The target is a flavodoxin-like protein from Kosmotoga.

Target sequence: MKILILYSSKTGTTEKCARLLSKYLKSENSVVDLAKAGEVNPNEFDGIILGSCIRVGRIPGNVKKFVEKNLELLKKKRLGVFLCMGETQDRFEEYLSNNFSKDFLDSCVAKGYFGGEFNFDKMGFIVRKVIKKMSEGREYPSIKVENIRKFAEDFERGS

Starting minibinder sequence: QYVQIYEISPYLTVGIDEDGVLYLFAEPDGPADYEQKFKDIKVYPKSKEEAEELVKKALEILEKQ

The predicted pose of the binder on its target:
Amino acid sequence: MKILILYSSKTGTTEKCARLLSKYLKSENSVVDLAKAGEVNPNEFDGIILGSCIRVGRIPGNVKKFVEKNLELLKKKRLGVFLCMGETQDRFEEYLSNNFSKDFLDSCVAKGYFGGEFNFDKMGFIVRKVIKKMSEGREYPSIKVENIRKFAEDFERGS
Amino acid sequence: QYVQIYEISPYLTVGIDEDGVLYLFAEPDGPADYEQKFKDIKVYPKSKEEAEELVKKALEILEKQ
């Protein structure tokens, strides 16, 4: 099985998760930024995994357009989706249903909550202080490595 | 719902609603649960630079809490 991992990332966390997933998959795979998707044809792959961030409650417009344009092709592939998000896992299904059609989600053999992370060293002084103040009384998000491993297993199960 | 959006950095976004109310979104490639409403900041910034100044004002409010 040849797998394409497409991702859309703003802070680099979704890209990091896509590359970790690539390492945990046993199958041959390619990791491609969706912004450069003109360089790839999804029809050349047996499996498609789409990784997305969420900004102001929504998947990026390029992710939305890609799914809309390619939905019938994607439904014919072994399909998976994952989100990198700062909210807790109990809201994962809500964010999926708000951003993807039932038709797309029902076609997925794996759906992954991969968490997120703040890279405080990459932030400017003001932004860092704001985020730390907004985060008081709660845990910072973290990448859920075990969820990535389980996603890889689920995606390749019986393949 | 937001009539203006300003991406201050990859990690912080400003939203302005229909009433001019400021919202900050802390974004770790993630969702709105790190959103905060600033009901006492009601203004329609005219540029990213003005939105950045609103972030500084919001920080002053957060530091008083």
């Amino acid at each position: 099985m040849k797998i394409l991992i497409l991702y859309s990332s703003k802070t680099g966390t979704t890209e990091k998760c896509a590359r970790l997933l690539s390492k945990y998959l046993k199958s041959e795979n390619s990791v491609v930024d969706l912004a450069k998707a003109g360089e790839v044809n999804p029809n050349e792959f047996d499996g498609i995994i789409l990784g997305s961030c969420i900004r102001v409650g929504r998947i990026p417009g390029n992710v939305k357009k890609f799914v809309e344009k390619n939905l019938e092709l994607l439904k014919k592939k072994r399909l998976g989706v994952f989100l990198c998000m700062g909210e807790t896992q109990d809201r994962f299904e809500e964010y999926l249903s708000n951003n993807f059609s039932k038709d797309f989600l029902d076609s997925c053999v794996a759906k992954g909550y991969f968490g997120g992370e703040f890279n405080f060293d990459k932030m400017g002084f003001i932004v860092r202080k704001v985020i730390k103040k907004m985060s008081e009384g709660r845990e910072y998000p973290s990448i859920k490595v075990e969820n990535i491993r389980k996603f890889a297993e689920d995606f390749e199960r019986g393949s | 719902q937001y009539v203006q959006i300003y991406e201050i950095s990859p990690y912080l976004t400003v939203g302005i609603d229909e009433d001019g109310v400021l919202y900050l979104f802390a974004e770790p490639d993630g969702p709105a649960d790190y959103e905060q409403k600033f009901k006492d900041i009601k203004v329609y910034p005219k540029s990213k630079e003005e939105a950045e100044e609103l972030v500084k004002k919001a920080l002053e409010i957060l530091e008083k809490q």

All structures and binding outcomes described here were predicted by computation, and none was measured in an assay.

## Mutant 1: I5E+Y23F

The I5E+Y23F mutant looked like a large step backward in predicted binding. In the starting design, the first lead, Ile5 only grazed target Val56 and Tyr23 made no lasting contact with the target. The mutant could not be placed reliably on the target, a result those sparse contacts did not explain. Neither change was kept.

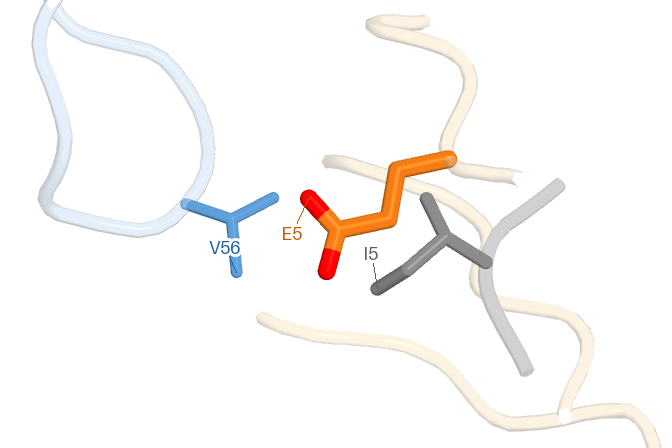
I5E near target Val56, overlaid on the earlier pose, with the old side chain gray, the new one orange and target residues blue. These views use one predicted model apiece and draw its polar contacts as dashes; the text counts only contacts that most of the models share.

## Mutant 2: F25R+L62V

The predicted outcome of F25R+L62V for engagement of the target was a heavy loss. Binder Phe25 had rested on target Val56, and binder Leu62 on target Lys133. No dependable complex emerged. Putting a charge against valine and shortening the leucine could each have spoiled nonpolar packing.

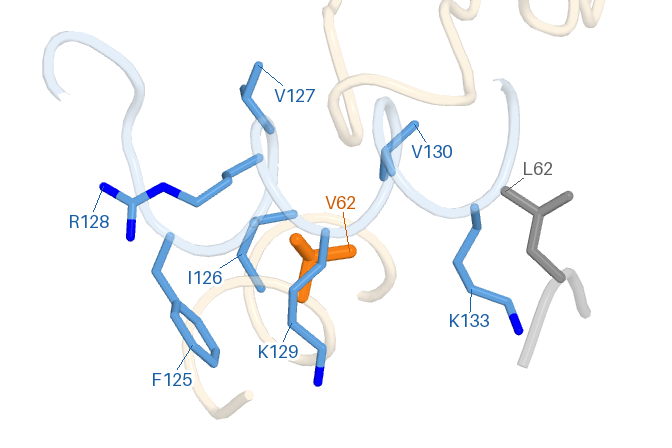
L62V overlaid on the earlier pose, near target Lys129, Val130 and Lys133.

## Mutant 3: E7D+L12P+D29Q

Against the target, E7D+L12P+D29Q made for a far worse predicted binder, with no credible binding mode. Binder Glu7 had formed a salt bridge with target Lys10, and binder Leu12 had covered target Val127 and Val130. Binder Asp29 had hydrogen-bonded to target Ser9, Thr11 and Thr14 and to the neighboring backbone. Glutamine lacks the charge that suits such a cluster of donors, but proline in a strand or a shortened salt bridge could also have done harm.

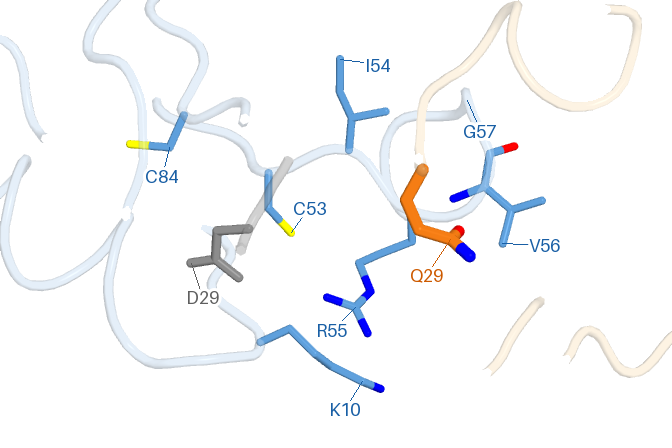
D29Q overlaid on the earlier pose, near target Lys10, Cys53 and Arg55.

## Mutant 4: E27R+L59F

In the model, E27R+L59F looked like a major setback. Binder Glu27 had lain against target Arg55 and hydrogen-bonded to the backbone of target Val56, while binder Leu59 met target Ile126, Lys129 and Val130. The mutant's position was unresolved. Repulsion between arginines was a plausible cause, as was crowding by the phenylalanine.

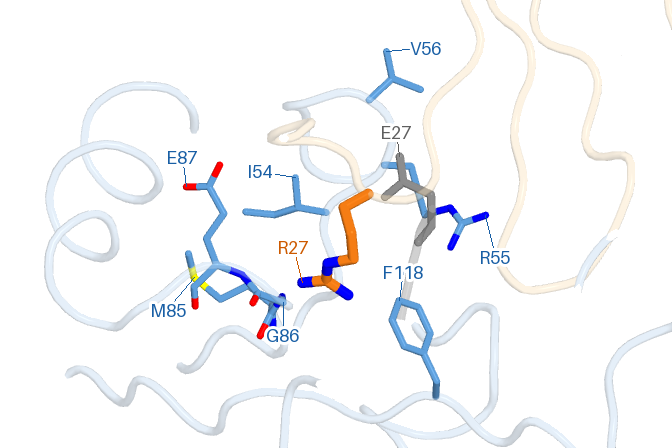
E27R overlaid on the earlier pose, near target Ile54, Arg55 and Val56.

## Mutant 5: I8T+E63F

For computed engagement of the target, the outcome of I8T+E63F was a severe loss. Binder Ile8 had only brushed target Val127, whereas binder Glu63 had paired with target Lys129. No trustworthy complex was obtained. Phenylalanine could not form that salt bridge, though the more polar threonine might also have unsettled the binder's first strand.

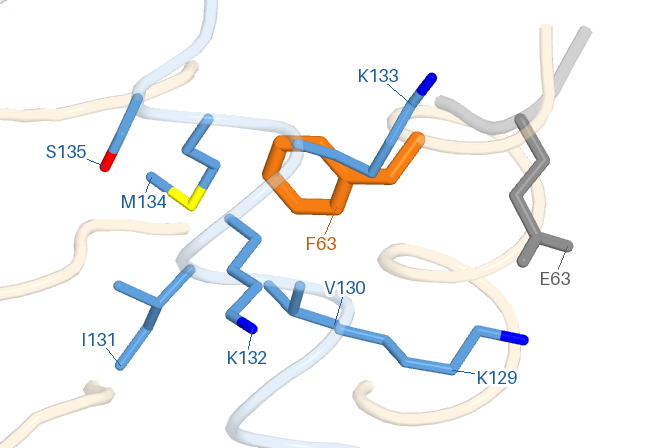
E63F overlaid on the earlier pose, near target Lys129, Val130 and Lys133.

## Mutant 6: I5E+E18K

I5E+E18K made for a better predicted binder. Where Ile5 had grazed target Val56, Glu5 formed a salt bridge with target Arg58. Binder position 18 had no steady target contact before or after. The new charge pair was the likeliest source of the gain, and the result cast suspicion on Y23F in the first mutant, although no change was tested alone. This mutant became the current lead.

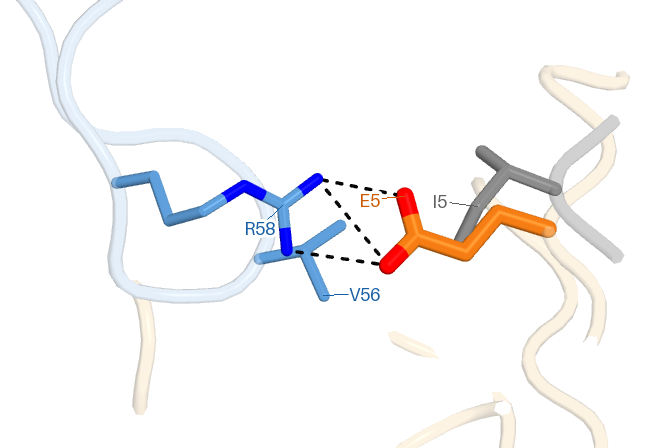
I5E with target Val56 and Arg58.

## Mutant 7: Y2M+G30W+Y34N

The Y2M+G30W+Y34N mutant looked like a wash in predicted binding. Binder Met2 touched target Val56 more lightly than Tyr2 had, and binder Asn34 gave up the hold of Tyr34 on target Phe118, Ser135, Arg138 and Pro141. However, binder Trp30, replacing a glycine with little contact, settled against target Phe118, Met134, Ser135 and Arg138. One aromatic ring appeared to stand in for another. The current lead was retained.

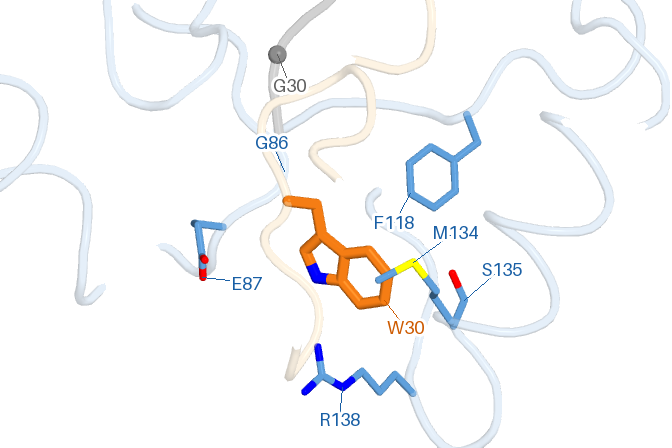
G30W with target Phe118, Met134, Ser135 and Arg138, the old binder overlaid on the new pose.

## Mutant 8: L12E+A26L

The modelled outcome of L12E+A26L was a large loss of engagement. Binder Glu12 still met target Val127 but lost Val130, and it brought a charge to a nonpolar surface. Binder Leu26 kept the contact of Ala26 with target Ile131 but traded Phe118 for Val130. Binder Leu24 also left target Met134, suggesting that the larger residue had shifted the sheet.

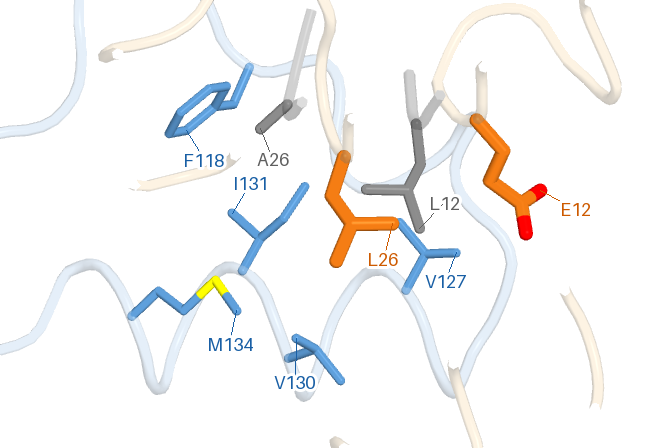
A26L and L12E with target Phe118, Val127, Val130, Ile131 and Met134.

## Mutant 9: Y11I+P28T+D29H

Against the target, Y11I+P28T+D29H was predicted to make a much poorer binder. Binder Ile11 kept the contacts of Tyr11 with target Thr11 and Met123 and added Val127 and Ile131. Binder Thr28 lost the proline's contact with target Glu117 but hydrogen-bonded to Gly86. Binder His29 merely leaned on target Thr13 and Cys84, without any of the aspartate's hydrogen bonds. That lost network probably outweighed the new contacts.

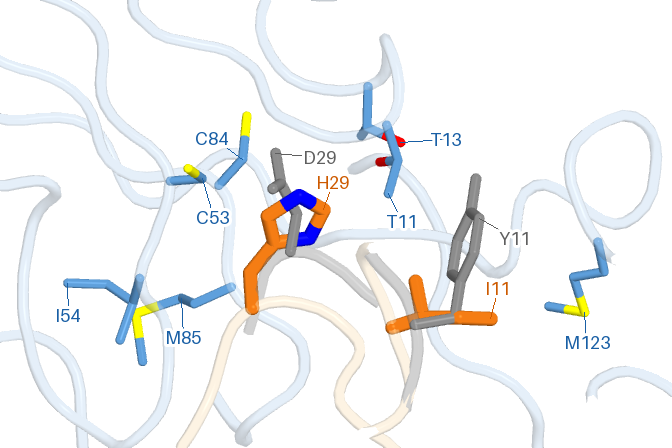
D29H and Y11I with target Thr11, Thr13, Cys84 and Met123, the old binder overlaid on the new pose.

## Mutant 10: F25Y+P28F

By prediction, the F25Y+P28F mutant looked like a long step backward. Unlike Phe25, binder Tyr25 did not hold target Val56. Binder Phe28 kept the proline's contact with target Phe118 but exchanged Glu117 for Ile131. Binder Tyr2 and Thr13 also left Val56, and the salt bridge to target Arg58 disappeared. The added hydroxyl or the bulkier loop may have displaced this whole edge.

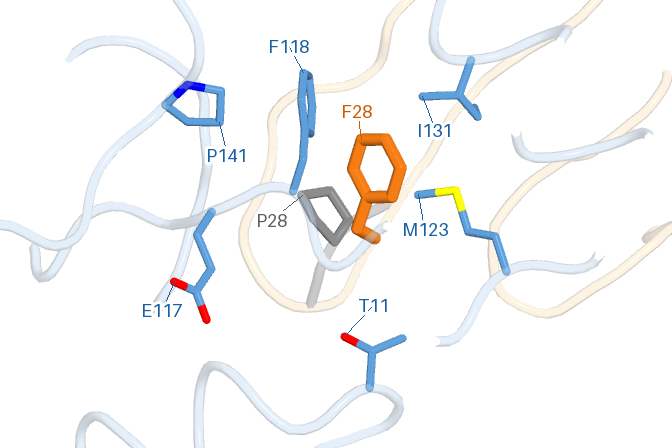
P28F with target Glu117, Phe118 and Ile131.

## Mutant 11: E7M+D29K+L59A

The outcome of E7M+D29K+L59A for predicted engagement was a steep loss, and no reliable complex was found. In the current lead, Glu7 paired with target Lys10 and Arg55, Asp29 bonded to the target segment from Ser9 to Thr14, and Leu59 lay on the target helix around Val130. Removing one charge, reversing another and trimming a hydrophobic side chain offered several plausible causes.

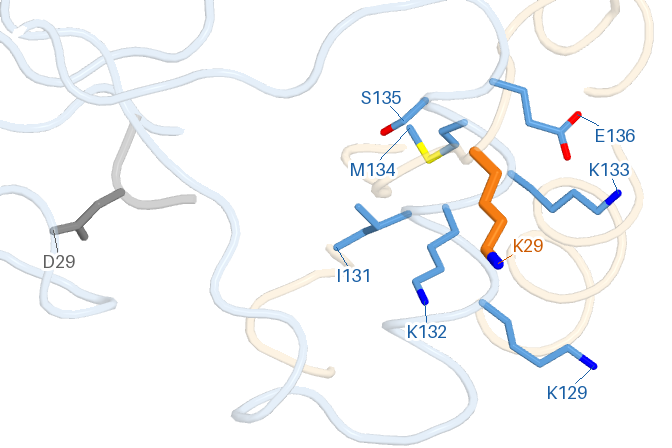
D29K overlaid on the earlier pose, with target Lys129, Lys133 and Met134 among the residues drawn.

## Mutant 12: E27Q+P31A

E27Q+P31A made for an essentially unchanged binder in the prediction. Binder Gln27 replaced the glutamate's salt bridge to target Arg55 with a hydrogen bond, and lost contact with Val56. Binder Ala31 gave up the proline's contact with target Phe118, but touched Met85 and formed a backbone hydrogen bond with Ile54. A neutral polar residue thus seemed acceptable at position 27, at least in this pairing. Neither change was carried forward.

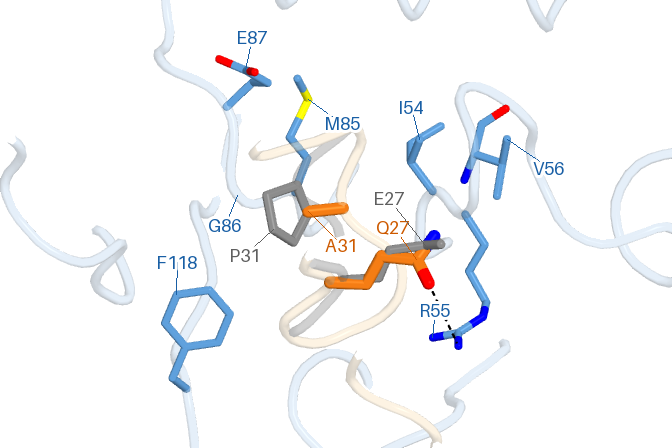
P31A and E27Q with target Ile54, Arg55, Met85 and Phe118.

## Mutant 13: A26S+D33Y

The A26S+D33Y mutant looked like a step backward in computed binding. Binder Ser26 only skimmed target Phe118 and Ile131, where alanine had packed. Binder Asp33 had sat near the like charge of target Glu87, but also formed a salt bridge with Arg91 and a backbone hydrogen bond with Arg138. Tyr33 lost both bonds and made only faint contact. A hydroxyl on a nonpolar patch and an oversized ring could each have contributed.

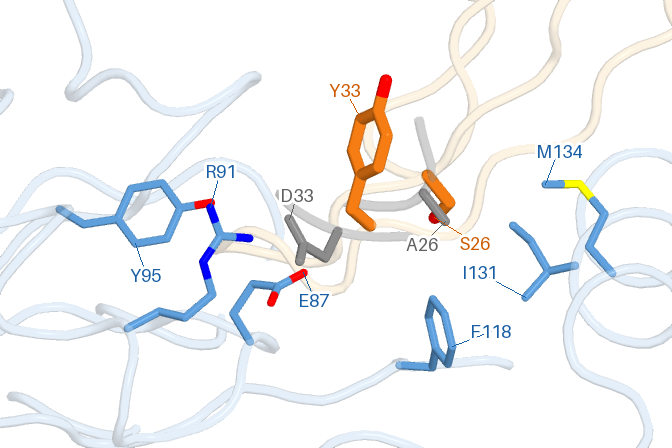
D33Y and A26S with target Glu87, Arg91, Phe118 and Ile131.

## Mutant 14: S9P+F25W

For engagement of the target, the predicted outcome of S9P+F25W was a loss. Binder Trp25 lay on target Val56 as phenylalanine had, and binder Pro9, like serine, hardly reached target Val127. New nonpolar contacts appeared elsewhere, but binder Glu27 lost its backbone hydrogen bond to target Arg55. The contacts explained the result only partly, and proline may have strained the strand.

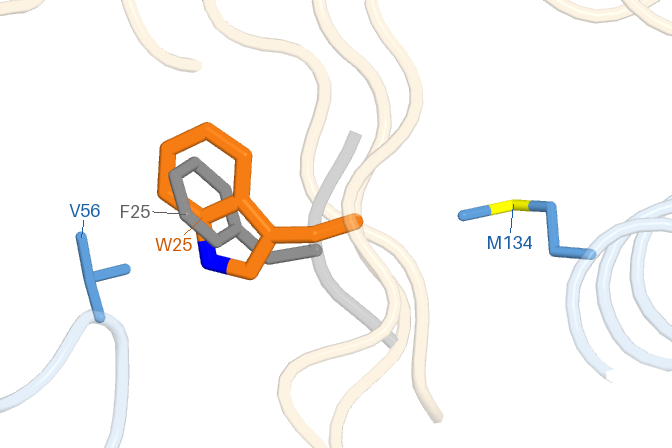
F25W with target Val56 and Met134.

## Mutant 15: E27R+L59V

Against the target, E27R+L59V made for a far weaker modelled binder, with no convincing placement. Arginine removed the salt bridge between binder Glu27 and target Arg55, and valine shortened the side chain facing target Ile126, Lys129 and Val130. Repulsion at position 27 would fit both arginine mutants and the tolerance of glutamine. Both of those mutants also changed Leu59, however, so the cause remained uncertain.

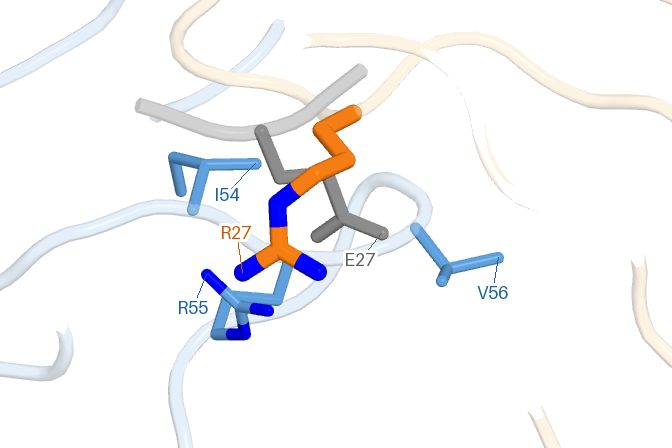
E27R overlaid on the earlier pose, beside target Ile54, Arg55 and Val56.

## Mutant 16: Y6F+D33A+Y44F

The Y6F+D33A+Y44F mutant looked like an improvement in predicted binding. Binder positions 6 and 44 had no steady target contact in either form. Binder Ala33 gave up the aspartate's salt bridge with target Arg91, but escaped the like charge of Glu87 and nestled against Gly86, Phe118 and Pro141. Binder Glu7 and Pro10 also gained packing on target Lys10. Since tyrosine at position 33 had accompanied a loss, small size probably mattered as well as neutrality. All three changes entered the current lead.

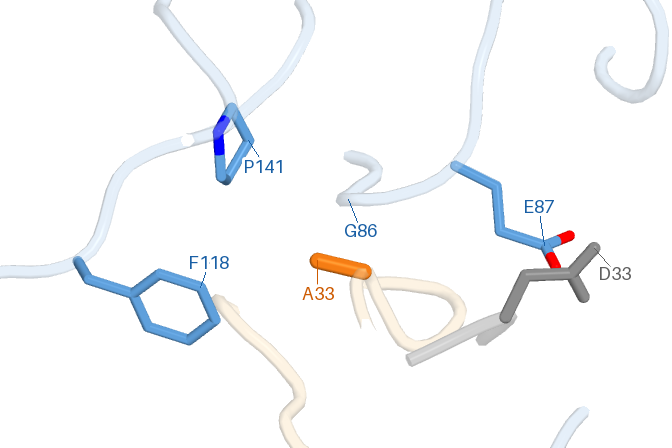
D33A with target Gly86, Glu87, Phe118 and Pro141, the old binder overlaid on the new pose.

## Mutant 17: S9K+A33V

The computed outcome of S9K+A33V for engagement was a large loss. Binder Lys9 touched target Val127 more lightly than serine had, while binder Val33 met the same target residues as alanine. The recently gained packing on target Lys10 disappeared. Branched valine may have pushed the partners apart, or the new lysine may have been unwelcome near basic target residues. The contacts could not distinguish these possibilities.

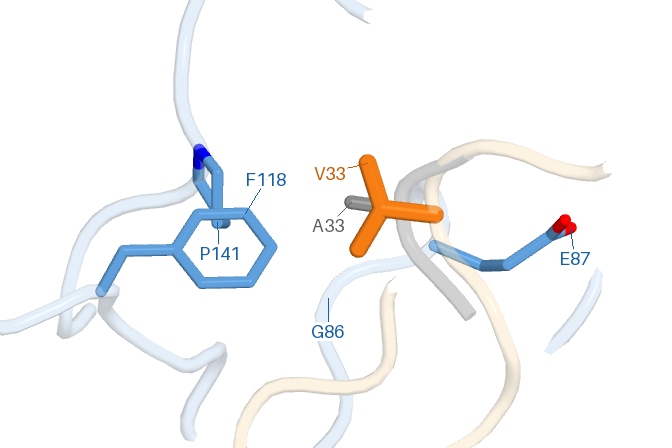
A33V with target Gly86, Glu87, Phe118 and Pro141.

## Mutant 18: V21N+E35I

Against the target, V21N+E35I made for a better predicted binder. Binder position 21 had no lasting target contact, and binder Ile35 only brushed target Met134, as glutamate had. Binder Ala26 gained contact with Met134. Isoleucine favors strands and might have steadied the sheet, but the contacts gave little explanation. This mutant became the current lead.

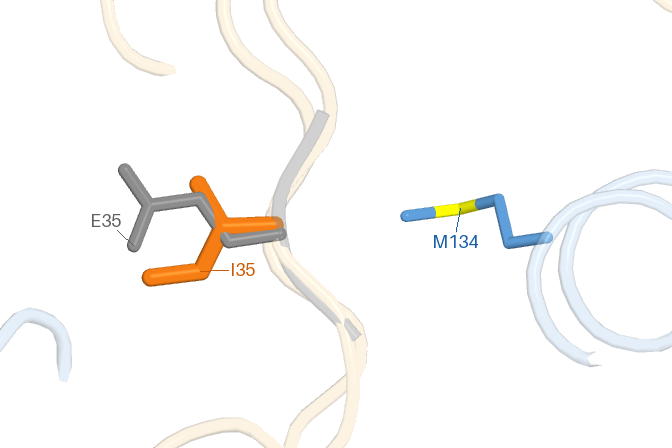
E35I beside target Met134.

## Mutant 19: L24E+A26K+D29N

In predicted binding, the L24E+A26K+D29N mutant looked like a major reversal, and its position on the target was unresolved. Binder Leu24 had covered target Met134, and binder Ala26 had fitted against target Phe118, Ile131 and Met134. Both became charged residues facing a hydrophobic surface. Binder Asn29 meanwhile lacked the aspartate's charge for the hydrogen-bond donors around target Thr11. Any of these could have been responsible.

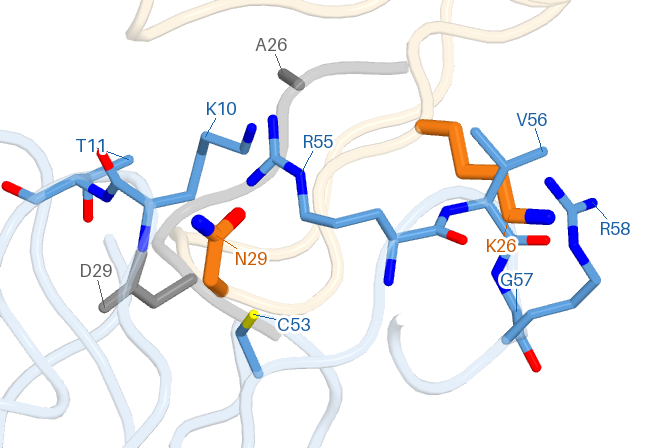
D29N and A26K overlaid on the earlier pose, near target Lys10, Thr11, Arg55 and Val56.

## The final design

The best design was mutant 18, which carried I5E+Y6F+E18K+V21N+D33A+E35I+Y44F. It was predicted to bind far better than the starting design, and its interface was modelled with confidence.

Final sequence: QYVQEFEISPYLTVGIDKDGNLYLFAEPDGPAAYIQKFKDIKVFPKSKEEAEELVKKALEILEKQ

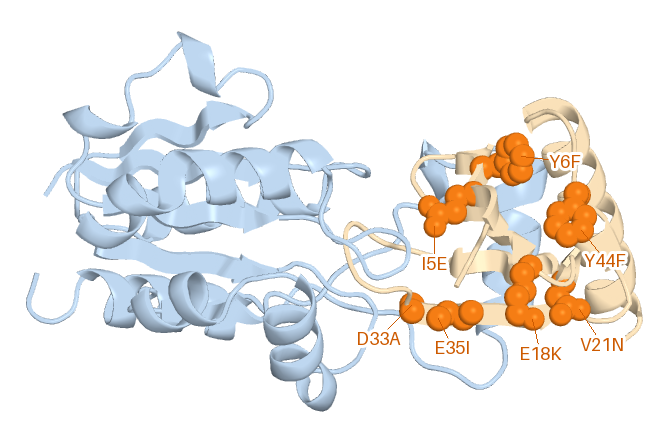
The final complex, with the target pale blue, the binder pale orange and side chains that differ from the start as orange spheres.

The predictions favored aspartate at binder position 29, hydrogen-bonded to the target segment from Ser9 to Thr14. Every mutant that replaced it fared far worse, although each carried other changes. They also favored glutamates at binder positions 5, 7, 27 and 63, facing target Arg58, Lys10, Arg55 and Lys129, respectively. Glutamine appeared tolerable at position 27.

On the nonpolar surfaces, the predictions favored binder Leu12, Leu24, Leu59 and Leu62 along the target helix from Ile126 to Met134, and binder Phe25 on target Val56. Around target Phe118, they favored alanine at binder positions 26 and 33, proline at 28 and an aromatic ring, supplied by Tyr34 or, in one mutant, Trp30.

The changes to avoid, as inferred from these combined mutants, were positive charge at binder positions 27 and 29, polar or charged groups against the hydrophobic helix, extra bulk at positions 26 and 33, and new prolines in the binder's strands.